Client: The target is a Knr4/Smi1-like domain-containing protein from Listeria.

Target sequence: MARNTKLARENGLSDAFIAIAEDGTGDLLCLRIGDSAELLREVYVWLHETCECEQIYRDLGEMIRMQE

Starting antibody Fv: VH: QVQLVQSGAEVKKPGASVKVSCKASGYTFTKYSIHWVRQAPGQGLEWMGTIHPRYGVTNYAQKFQGRVSMTRDTSTSTVYMELSSLRYEDTAVYYCARNVSIVSDDPSLPDVVYLDYWGQGTLVTVSS VL: QSVLTQPASVSGSPGQSITISCTGTSSDVGGDNYVSWYQQHPGKAPKLMIYENTKRASGVSSRFSGSKSGNTASLTISGLQAEDEADYYCFSHASDLSYVFGGGTKLTVL

This is the structural model for those sequences.
């Protein structure tokens, strides 16, 4: 994940995000870094083709529950 | 030339279900969530929920929880909204609309969300 | 969340300015939250006019402007024209990943 975050930031991912998973298409699931360097709860998808983010889950618990 | 094209009008009896489709073109279908919004005759717009086509993640307005199901087919770039246990008050035009999000680097600011392209609407009439 | 409060109707004469209000709470319209505005002519789908409180969508006349103060967002149409006669809806965040429209305002041009 550190390498994926570094490569994504070289290709437009904001420094305010850290990759937590790759979705198999080059897009990344990310968490946001707060003002005090904490990880915030909201889960985003970073779109490698457009370099945009969209919130997809309220938190990691929701993401895990929806994996069924 | 983003386009959302919806299925045709439907007439249903109370207690039945209806499934409305919305086919997307002119953009990468799996990259943007789709909202469903309805409008009863002479009434305002009512938000029903969203689906993210890549992940199948849905969020429904509490009013419709348990009666609405949103799905997608990525091979045809189509989202579906199914409303069950239909009642007379479900008579409405149903719209799909594309989500746009703008996410700030400042974590204290909420995301900007708006609906930039809309389907033409699908009239569902519930009648005995 | 329920419905954001808009006046049921407003009217104006050609050339005048009118304002349509959209009132909610500090958790939807207020604070740092964002409002968008949609125009709907009879029998047509809604069309995005304003997003991010104040920004005009592509192709929208500069006669349309948006603003927000406290828990009230406003859509102002200057130089009113017959084609502006339509229904107008505000739209905002309601809770996490949930959204709400205003009740709608019918604008009549007299």
């Amino acid at each position: 994940m550190a390498r994926n975050t570094k490569l994504a930031r070289e290709n437009g991912l904001s420094d305010a995000f850290i990759a937590i998973a790759e979705d198999g298409t080059g897009d990344l699931l990310c968490l946001r870094i707060g003002d005090s360097a904490e990880l915030l709860r909201e889960v985003y998808v970073w779109l490698h083709e457009t370099c945009e983010c969209e919130q997809i889950y309220r938190d990691l618990g929701e993401m895990i529950r929806m994996q069924e | 030339q983003v386009q959302l094209v919806q299925s045709g009008a439907e007439v249903k009896k109370p207690g039945a279900s209806v499934k409305v489709s919305c086919k997307a073109s002119g953009y990468t279908f799996t990259k943007y969530s789709i909202h469903w919004v309805r409008q009863a005759p002479g009434q305002g717009l009512e938000w029903m929920g969203t689906i993210h086509p890549r992940y199948g993640v849905t969020n429904y307005a509490q009013k419709f929880q348990g009666r609405v199901s949103m799905t997608r087919d990525t091979s045809t770039s189509t989202v579906y909204m199914e409303l069950s246990s239909l009642r007379y008050e479900d008579t409405a035009v149903y719209y799909c609309a594309r989500n746009v999000s703008i996410v700030s680097d400042d974590p204290s600011l909420p995301d900007v969300v708006y609906l930039d392209y809309w389907g033409q609407g699908t009239l569902v009439t519930v009648s005995s | 969340q329920s419905v954001l409060t808009q006046p049921a109707s407003v009217s104006g004469s050609p050339g005048q300015s009118i304002t349509i209000s959209c009132t909610g709470t500090s958790s939807d319209v207020g604070g740092d939250n964002y409002v968008s505005w949609y125009q709907q002519h009879p029998g047509k789908a809604p069309k995005l006019m304003i997003y991010e409180n104040t920004k005009r969508a592509s192709g929208v006349s500069s006669r349309f402007s948006g603003s927000k103060s406290g828990n009230t967002a406003s859509l102002t149409i200057s130089g009113l024209q017959a084609e502006d006669e339509a229904d107008y809806y505000c739209f905002s965040h309601a809770s996490d990943l949930s959204y709400v429209f205003g009740g709608g305002t019918k604008l009549t041009v007299l």

Consultant: All structures and binding outcomes here are computed predictions, not assay measurements.

Client: Numbering each chain sequentially, what happens with H:p.Val103Trp and H:p.Pro107Glu together in CDR-H3?

Consultant: This mutant is expected to be a much weaker binder than the starting design. H:Val103 rests against target Phe17, Tyr44 and Cys53, and H:Pro107 against Arg32, Gly34 and Asp35. The mutant has no reliable placement. Tryptophan may be too bulky, or glutamate may repel Asp35, but their effects cannot be separated.

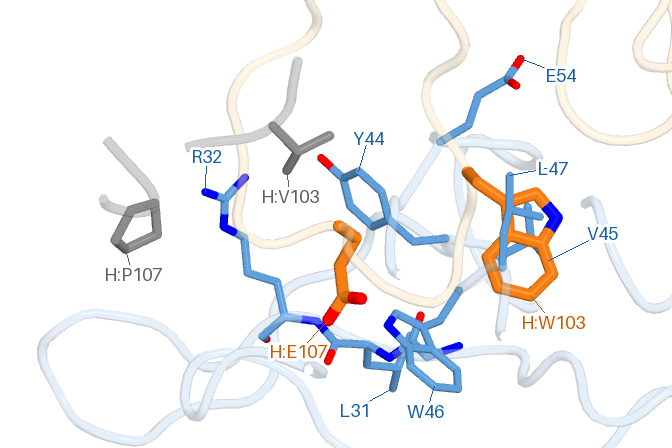
H:p.Val103Trp and H:p.Pro107Glu overlaid on the earlier pose near target Arg32, Tyr44 and Trp46, with old side chains gray, new ones orange and target residues blue. Each close-up shows one of several predicted models, with close polar atoms joined by dashes; the discussion ignores those that don't recur across predictions.

Client: What about L:p.Leu97Val in CDR-L3?

Consultant: It is expected to be a weaker binder than the start. L:Leu97 lies against target Gln55 and Arg58. Valine is also hydrophobic but may be too short to reach them, though its contacts are uncertain.

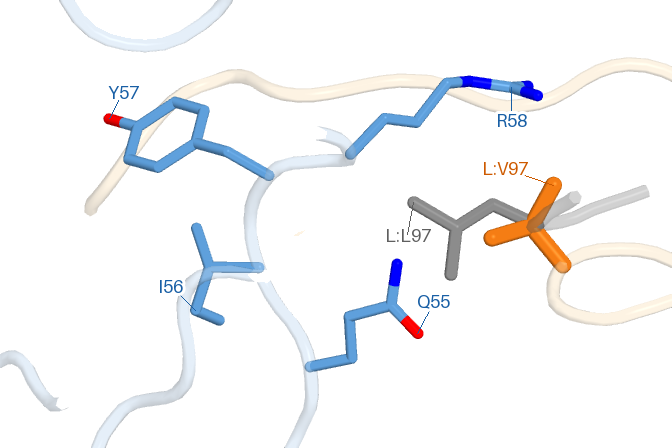
L:p.Leu97Val with target Gln55, Ile56, Tyr57 and Arg58.

Client: And H:p.Tyr55Phe in CDR-H2?

Consultant: Again, the expectation is a weaker binder. H:Tyr55 hydrogen-bonds to target Asp23 and also nestles against Leu29, Val45 and Ile56. No dependable pose emerges with phenylalanine, but since it lacks only the hydroxyl, that hydrogen bond probably matters.

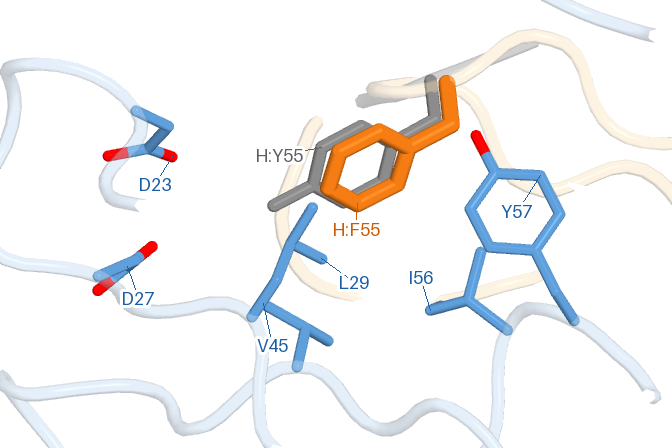
H:p.Tyr55Phe with target Asp23, Leu29, Val45 and Ile56.

Client: How does H:p.His52Trp in CDR-H2 fare alongside H:p.Ser104Glu in CDR-H3?

Consultant: The pair is expected to make a far weaker binder. H:His52 touches target Ile56, and the H:Ser104 backbone hydrogen-bonds to Arg32. The mutant's position is unresolved. A double ring might crowd the site, or extra negative charge might disfavor this acidic target; either mutation could be responsible.

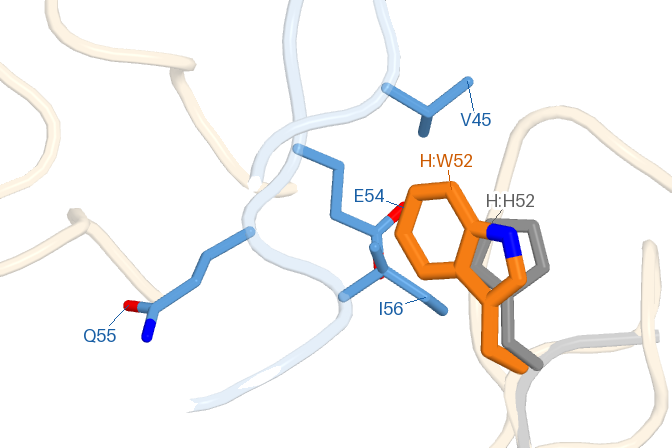
H:p.His52Trp overlaid on the earlier pose beside target Val45, Glu54, Gln55 and Ile56.

Client: What does H:p.Tyr55Arg do?

Consultant: A much weaker binder is expected. Arginine could in principle pair with target Asp23, but it replaces a ring with a flexible, charged chain beside hydrophobic Leu29, Val45 and Ile56. That mismatch is plausible, although there is no trustworthy pose to confirm it.

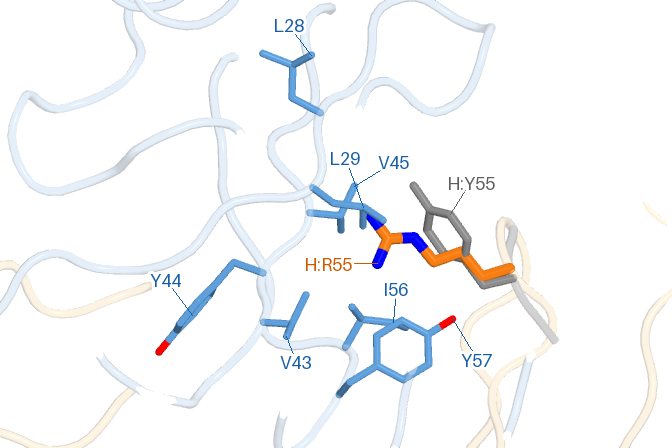
H:p.Tyr55Arg overlaid on the earlier pose among target Leu29, Val45, Ile56 and Tyr57.

Client: And H:p.Val57Asp, in the same loop?

Consultant: This too is expected to be a far weaker binder. H:Val57 sits against target Ile56, Tyr57 and Met66. The new contacts are unclear, but stripping water from a carboxylate to place it on such a nonpolar patch is likely costly.

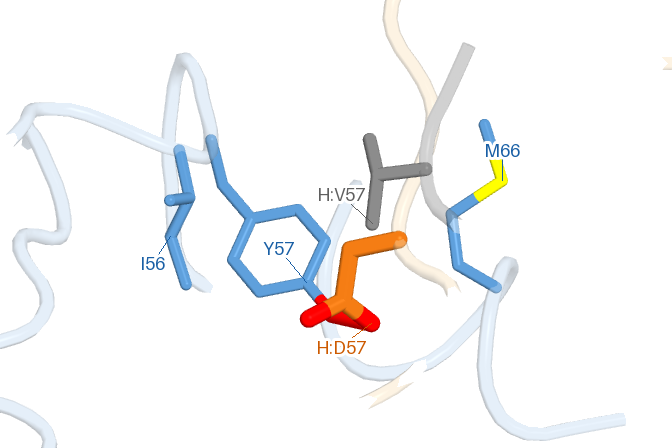
H:p.Val57Asp with target Ile56, Tyr57 and Met66.

Client: What comes of H:p.Asp105Glu in CDR-H3?

Consultant: It is expected to be about as strong a binder as the start, which remains the running best. The hydrogen bond from H:Asp105 to target Ser14 gives way to a backbone bond from H:Glu105 to Arg32. H:Asp106 loses its own backbone bond to Arg32, while L:Leu97 gains contact with Tyr57. These exchanges seem to cancel.

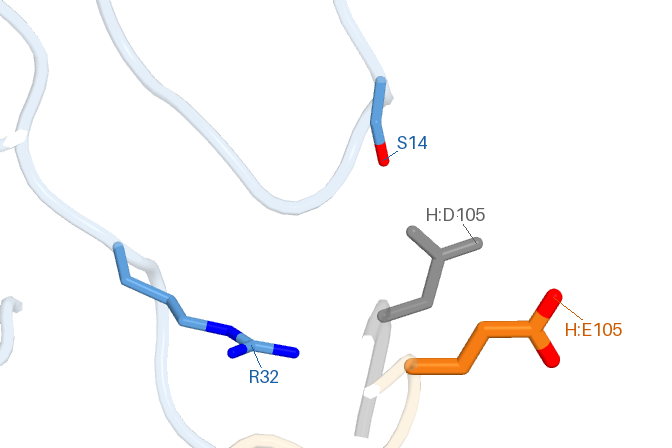
H:p.Asp105Glu with target Ser14 and Arg32.

Client: How about H:p.Asn99His, also in CDR-H3?

Consultant: This mutant is expected to be a stronger binder and becomes the running best. H:Asn99 only grazes target Glu54, whereas histidine settles against it, and H:Ser101 gains a hydrogen bond to the Cys53 backbone. The larger polar ring probably fills spare room and helps seat the loop along this strand.

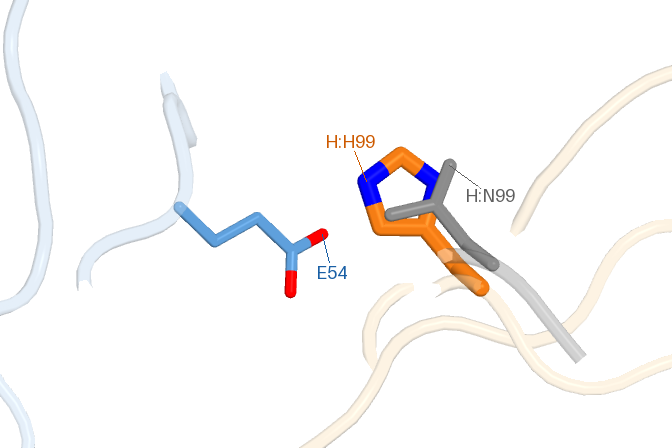
H:p.Asn99His with target Glu54.

Client: On that background, what about H:p.Tyr55Glu?

Consultant: Expect a much weaker binder than the running best. The mutant cannot be placed with confidence, but glutamate would give up the ring against target Leu29, Val45 and Ile56 and bring like charge toward Asp23. Taken with phenylalanine and arginine, this suggests the site needs both ring and hydroxyl.

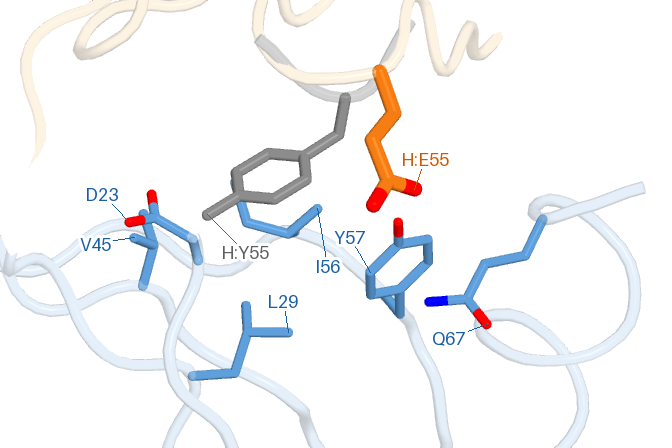
H:p.Tyr55Glu overlaid on the earlier pose near target Asp23, Leu29, Val45 and Ile56.

Client: And H:p.Asn59Asp in CDR-H2?

Consultant: It is expected to be a considerably weaker binder. H:Asn59 hydrogen-bonds to target Arg58, so an acid might seem a natural partner, yet no reliable pose results. The original contact does not explain the loss; repulsion from nearby target Glu62 is one possibility.

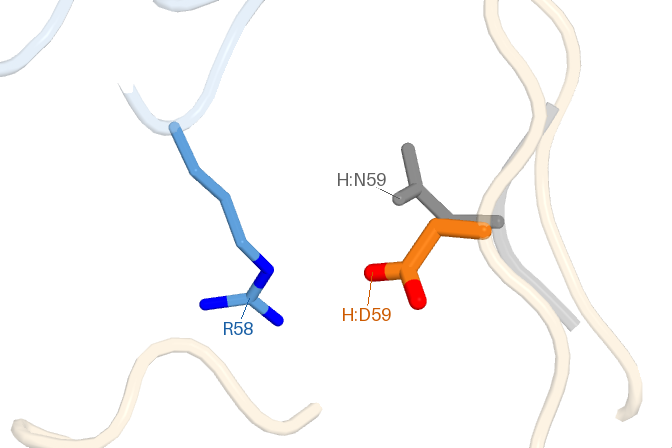
H:p.Asn59Asp with target Arg58.

Client: What happens with H:p.Lys31His in CDR-H1?

Consultant: A stronger binder is expected, and the mutation joins H:His99 in the running best. H:Lys31 forms a salt bridge with target Asp27 and touches Leu47. Histidine loses the bridge but lies against both Leu47 and Glu49. H:Ser33 also gains a backbone hydrogen bond to Glu54, while H:Tyr55 loses some packing with Asp23. The compact ring's fit may be worth more than the charge pair.

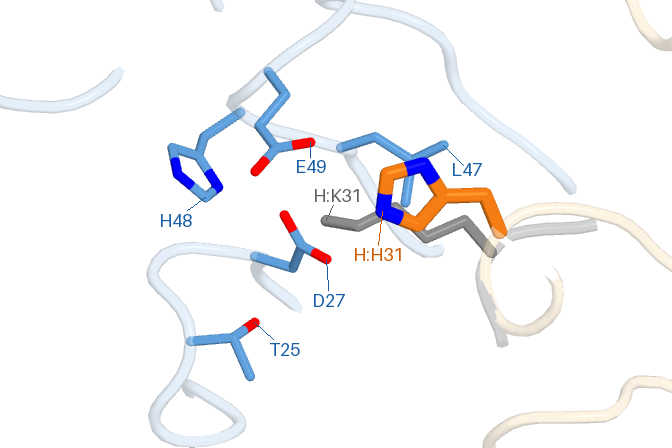
H:p.Lys31His with target Asp27, Leu47 and Glu49.

Client: What about reversing a charge in CDR-L3 with L:p.Asp96Arg?

Consultant: The mutant is expected to be neither a stronger nor a weaker binder, so aspartate stays. L:Asp96 touches target Arg58 and hydrogen-bonds to it through the backbone. Arginine keeps that bond, loses the packing, and adds a salt bridge with Glu42 and hydrogen bonds to Tyr44 and Gln55. The cost of dehydrating and ordering a long side chain may offset these additions.

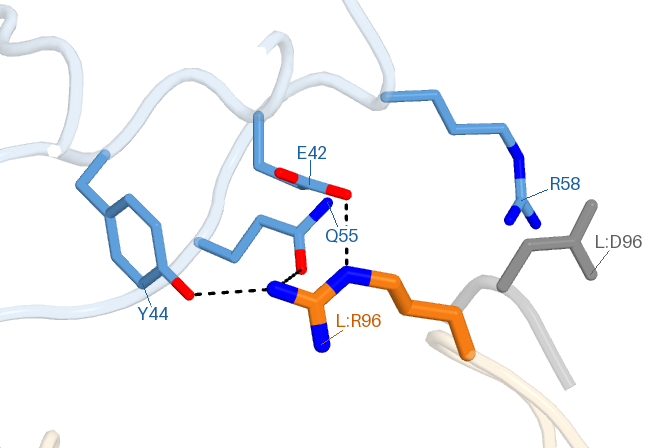
L:p.Asp96Arg with target Glu42, Tyr44, Gln55 and Arg58.

Client: And H:p.Asn59Tyr?

Consultant: It is expected to be a comparable binder, leaving the running best unchanged. Where asparagine bonds only to target Arg58, tyrosine lies against Arg58, Glu62 and Met66 and hydrogen-bonds to Glu62 and the Ile56 and Arg58 backbones. H:His52 gains contact with Glu54, and H:Tyr55 with Asp23. However, H:Tyr32 loses its hydrogen bond to Glu52 and H:Tyr55 its contact with Val45, perhaps cancelling the gains.

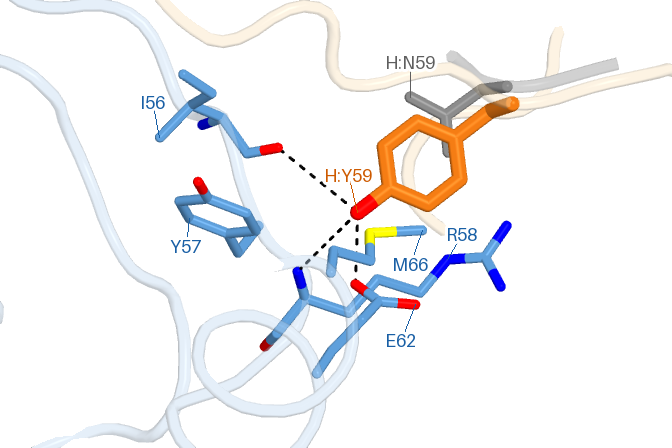
H:p.Asn59Tyr with target Ile56, Arg58, Glu62 and Met66.

Client: What if H:p.Asn59Tyr is combined with H:p.Val100Arg in CDR-H3?

Consultant: Together they are expected to give a far stronger binder, and both enter the running best. H:Tyr59 again covers target Arg58, Glu62 and Met66, hydrogen-bonding to Glu62 and the Ile56 backbone. H:Val100 has no consistent target contact, but arginine forms a salt bridge with Glu52. H:His31 also gains a hydrogen bond to Glu49. Since tyrosine alone changes little, arginine probably makes the difference, though it may need tyrosine to do so.

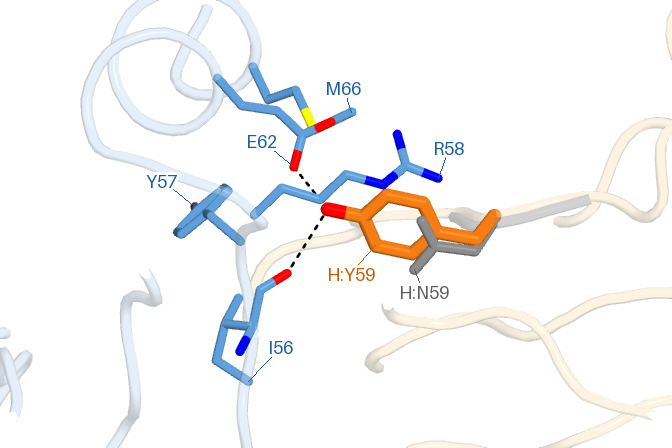
H:p.Asn59Tyr in the double mutant, with target Ile56, Arg58, Glu62 and Met66.

Client: How does H:p.His52Tyr compare?

Consultant: It is expected to be a similarly strong binder, so histidine is retained. Tyrosine extends the contact from target Ile56 to Val45 and Glu54, but H:Tyr55 loses its contact with Val45, and H:His31 its hydrogen bond to Glu49. The larger ring appears to fit, while mostly redistributing contacts.

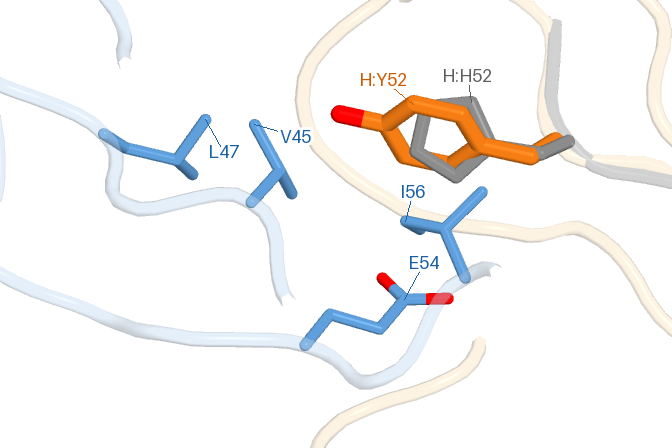
H:p.His52Tyr with target Val45, Leu47, Glu54 and Ile56.

Client: Which design is best overall?

Consultant: The one carrying H:p.Lys31His, H:p.Asn59Tyr, H:p.Asn99His and H:p.Val100Arg. It is expected to be a much stronger binder than the start, and its interface is modelled with confidence.

Its sequence is: VH: QVQLVQSGAEVKKPGASVKVSCKASGYTFTHYSIHWVRQAPGQGLEWMGTIHPRYGVTYYAQKFQGRVSMTRDTSTSTVYMELSSLRYEDTAVYYCARHRSIVSDDPSLPDVVYLDYWGQGTLVTVSS VL: QSVLTQPASVSGSPGQSITISCTGTSSDVGGDNYVSWYQQHPGKAPKLMIYENTKRASGVSSRFSGSKSGNTASLTISGLQAEDEADYYCFSHASDLSYVFGGGTKLTVL

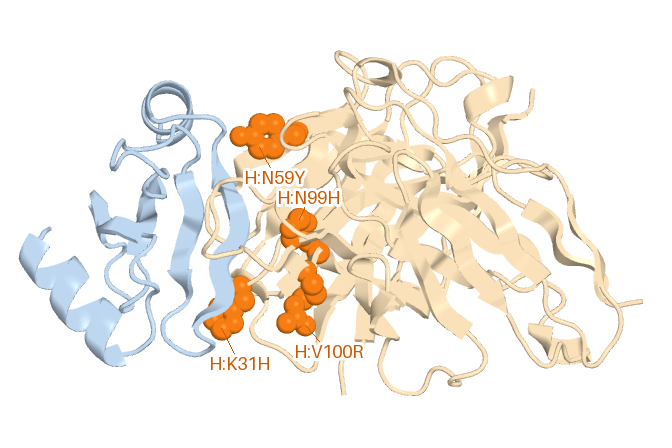
The whole final complex, with the target pale blue, the binder pale orange and side chains that differ from the start as orange spheres.

Client: So what does this target want from a binder?

Consultant: The predictions favor shape-matched side chains on its hydrophobic patches. H:Tyr55 supplies a ring for target Leu29, Val45 and Ile56 and a hydroxyl for Asp23. Small, nonpolar H:Val57 suits Ile56, Tyr57 and Met66, and L:Leu97 has the reach for Gln55 and Arg58. H:Val103 and H:Pro107 also provide packing, though their individual importance is unknown.

At the target's acidic residues, the predictions favor polar rings and well-placed positive charge: H:His31 by Glu49, H:His99 against Glu54, and H:Arg100 at Glu52 combined with H:Tyr59 at Glu62. Salt bridges from H:Arg54 to Asp23 and H:Asp111 to Arg32 also persist, though no mutant probes them. H:His52, H:Asp105 and L:Asp96 each tolerate a substitution without a predicted gain.

The predictions argue against charge at H:55, an acid at H:57 or H:59, removing the H:Tyr55 hydroxyl and shortening L:Leu97. Extra contacts alone do not ensure a better predicted binder, especially when neighboring residues lose theirs.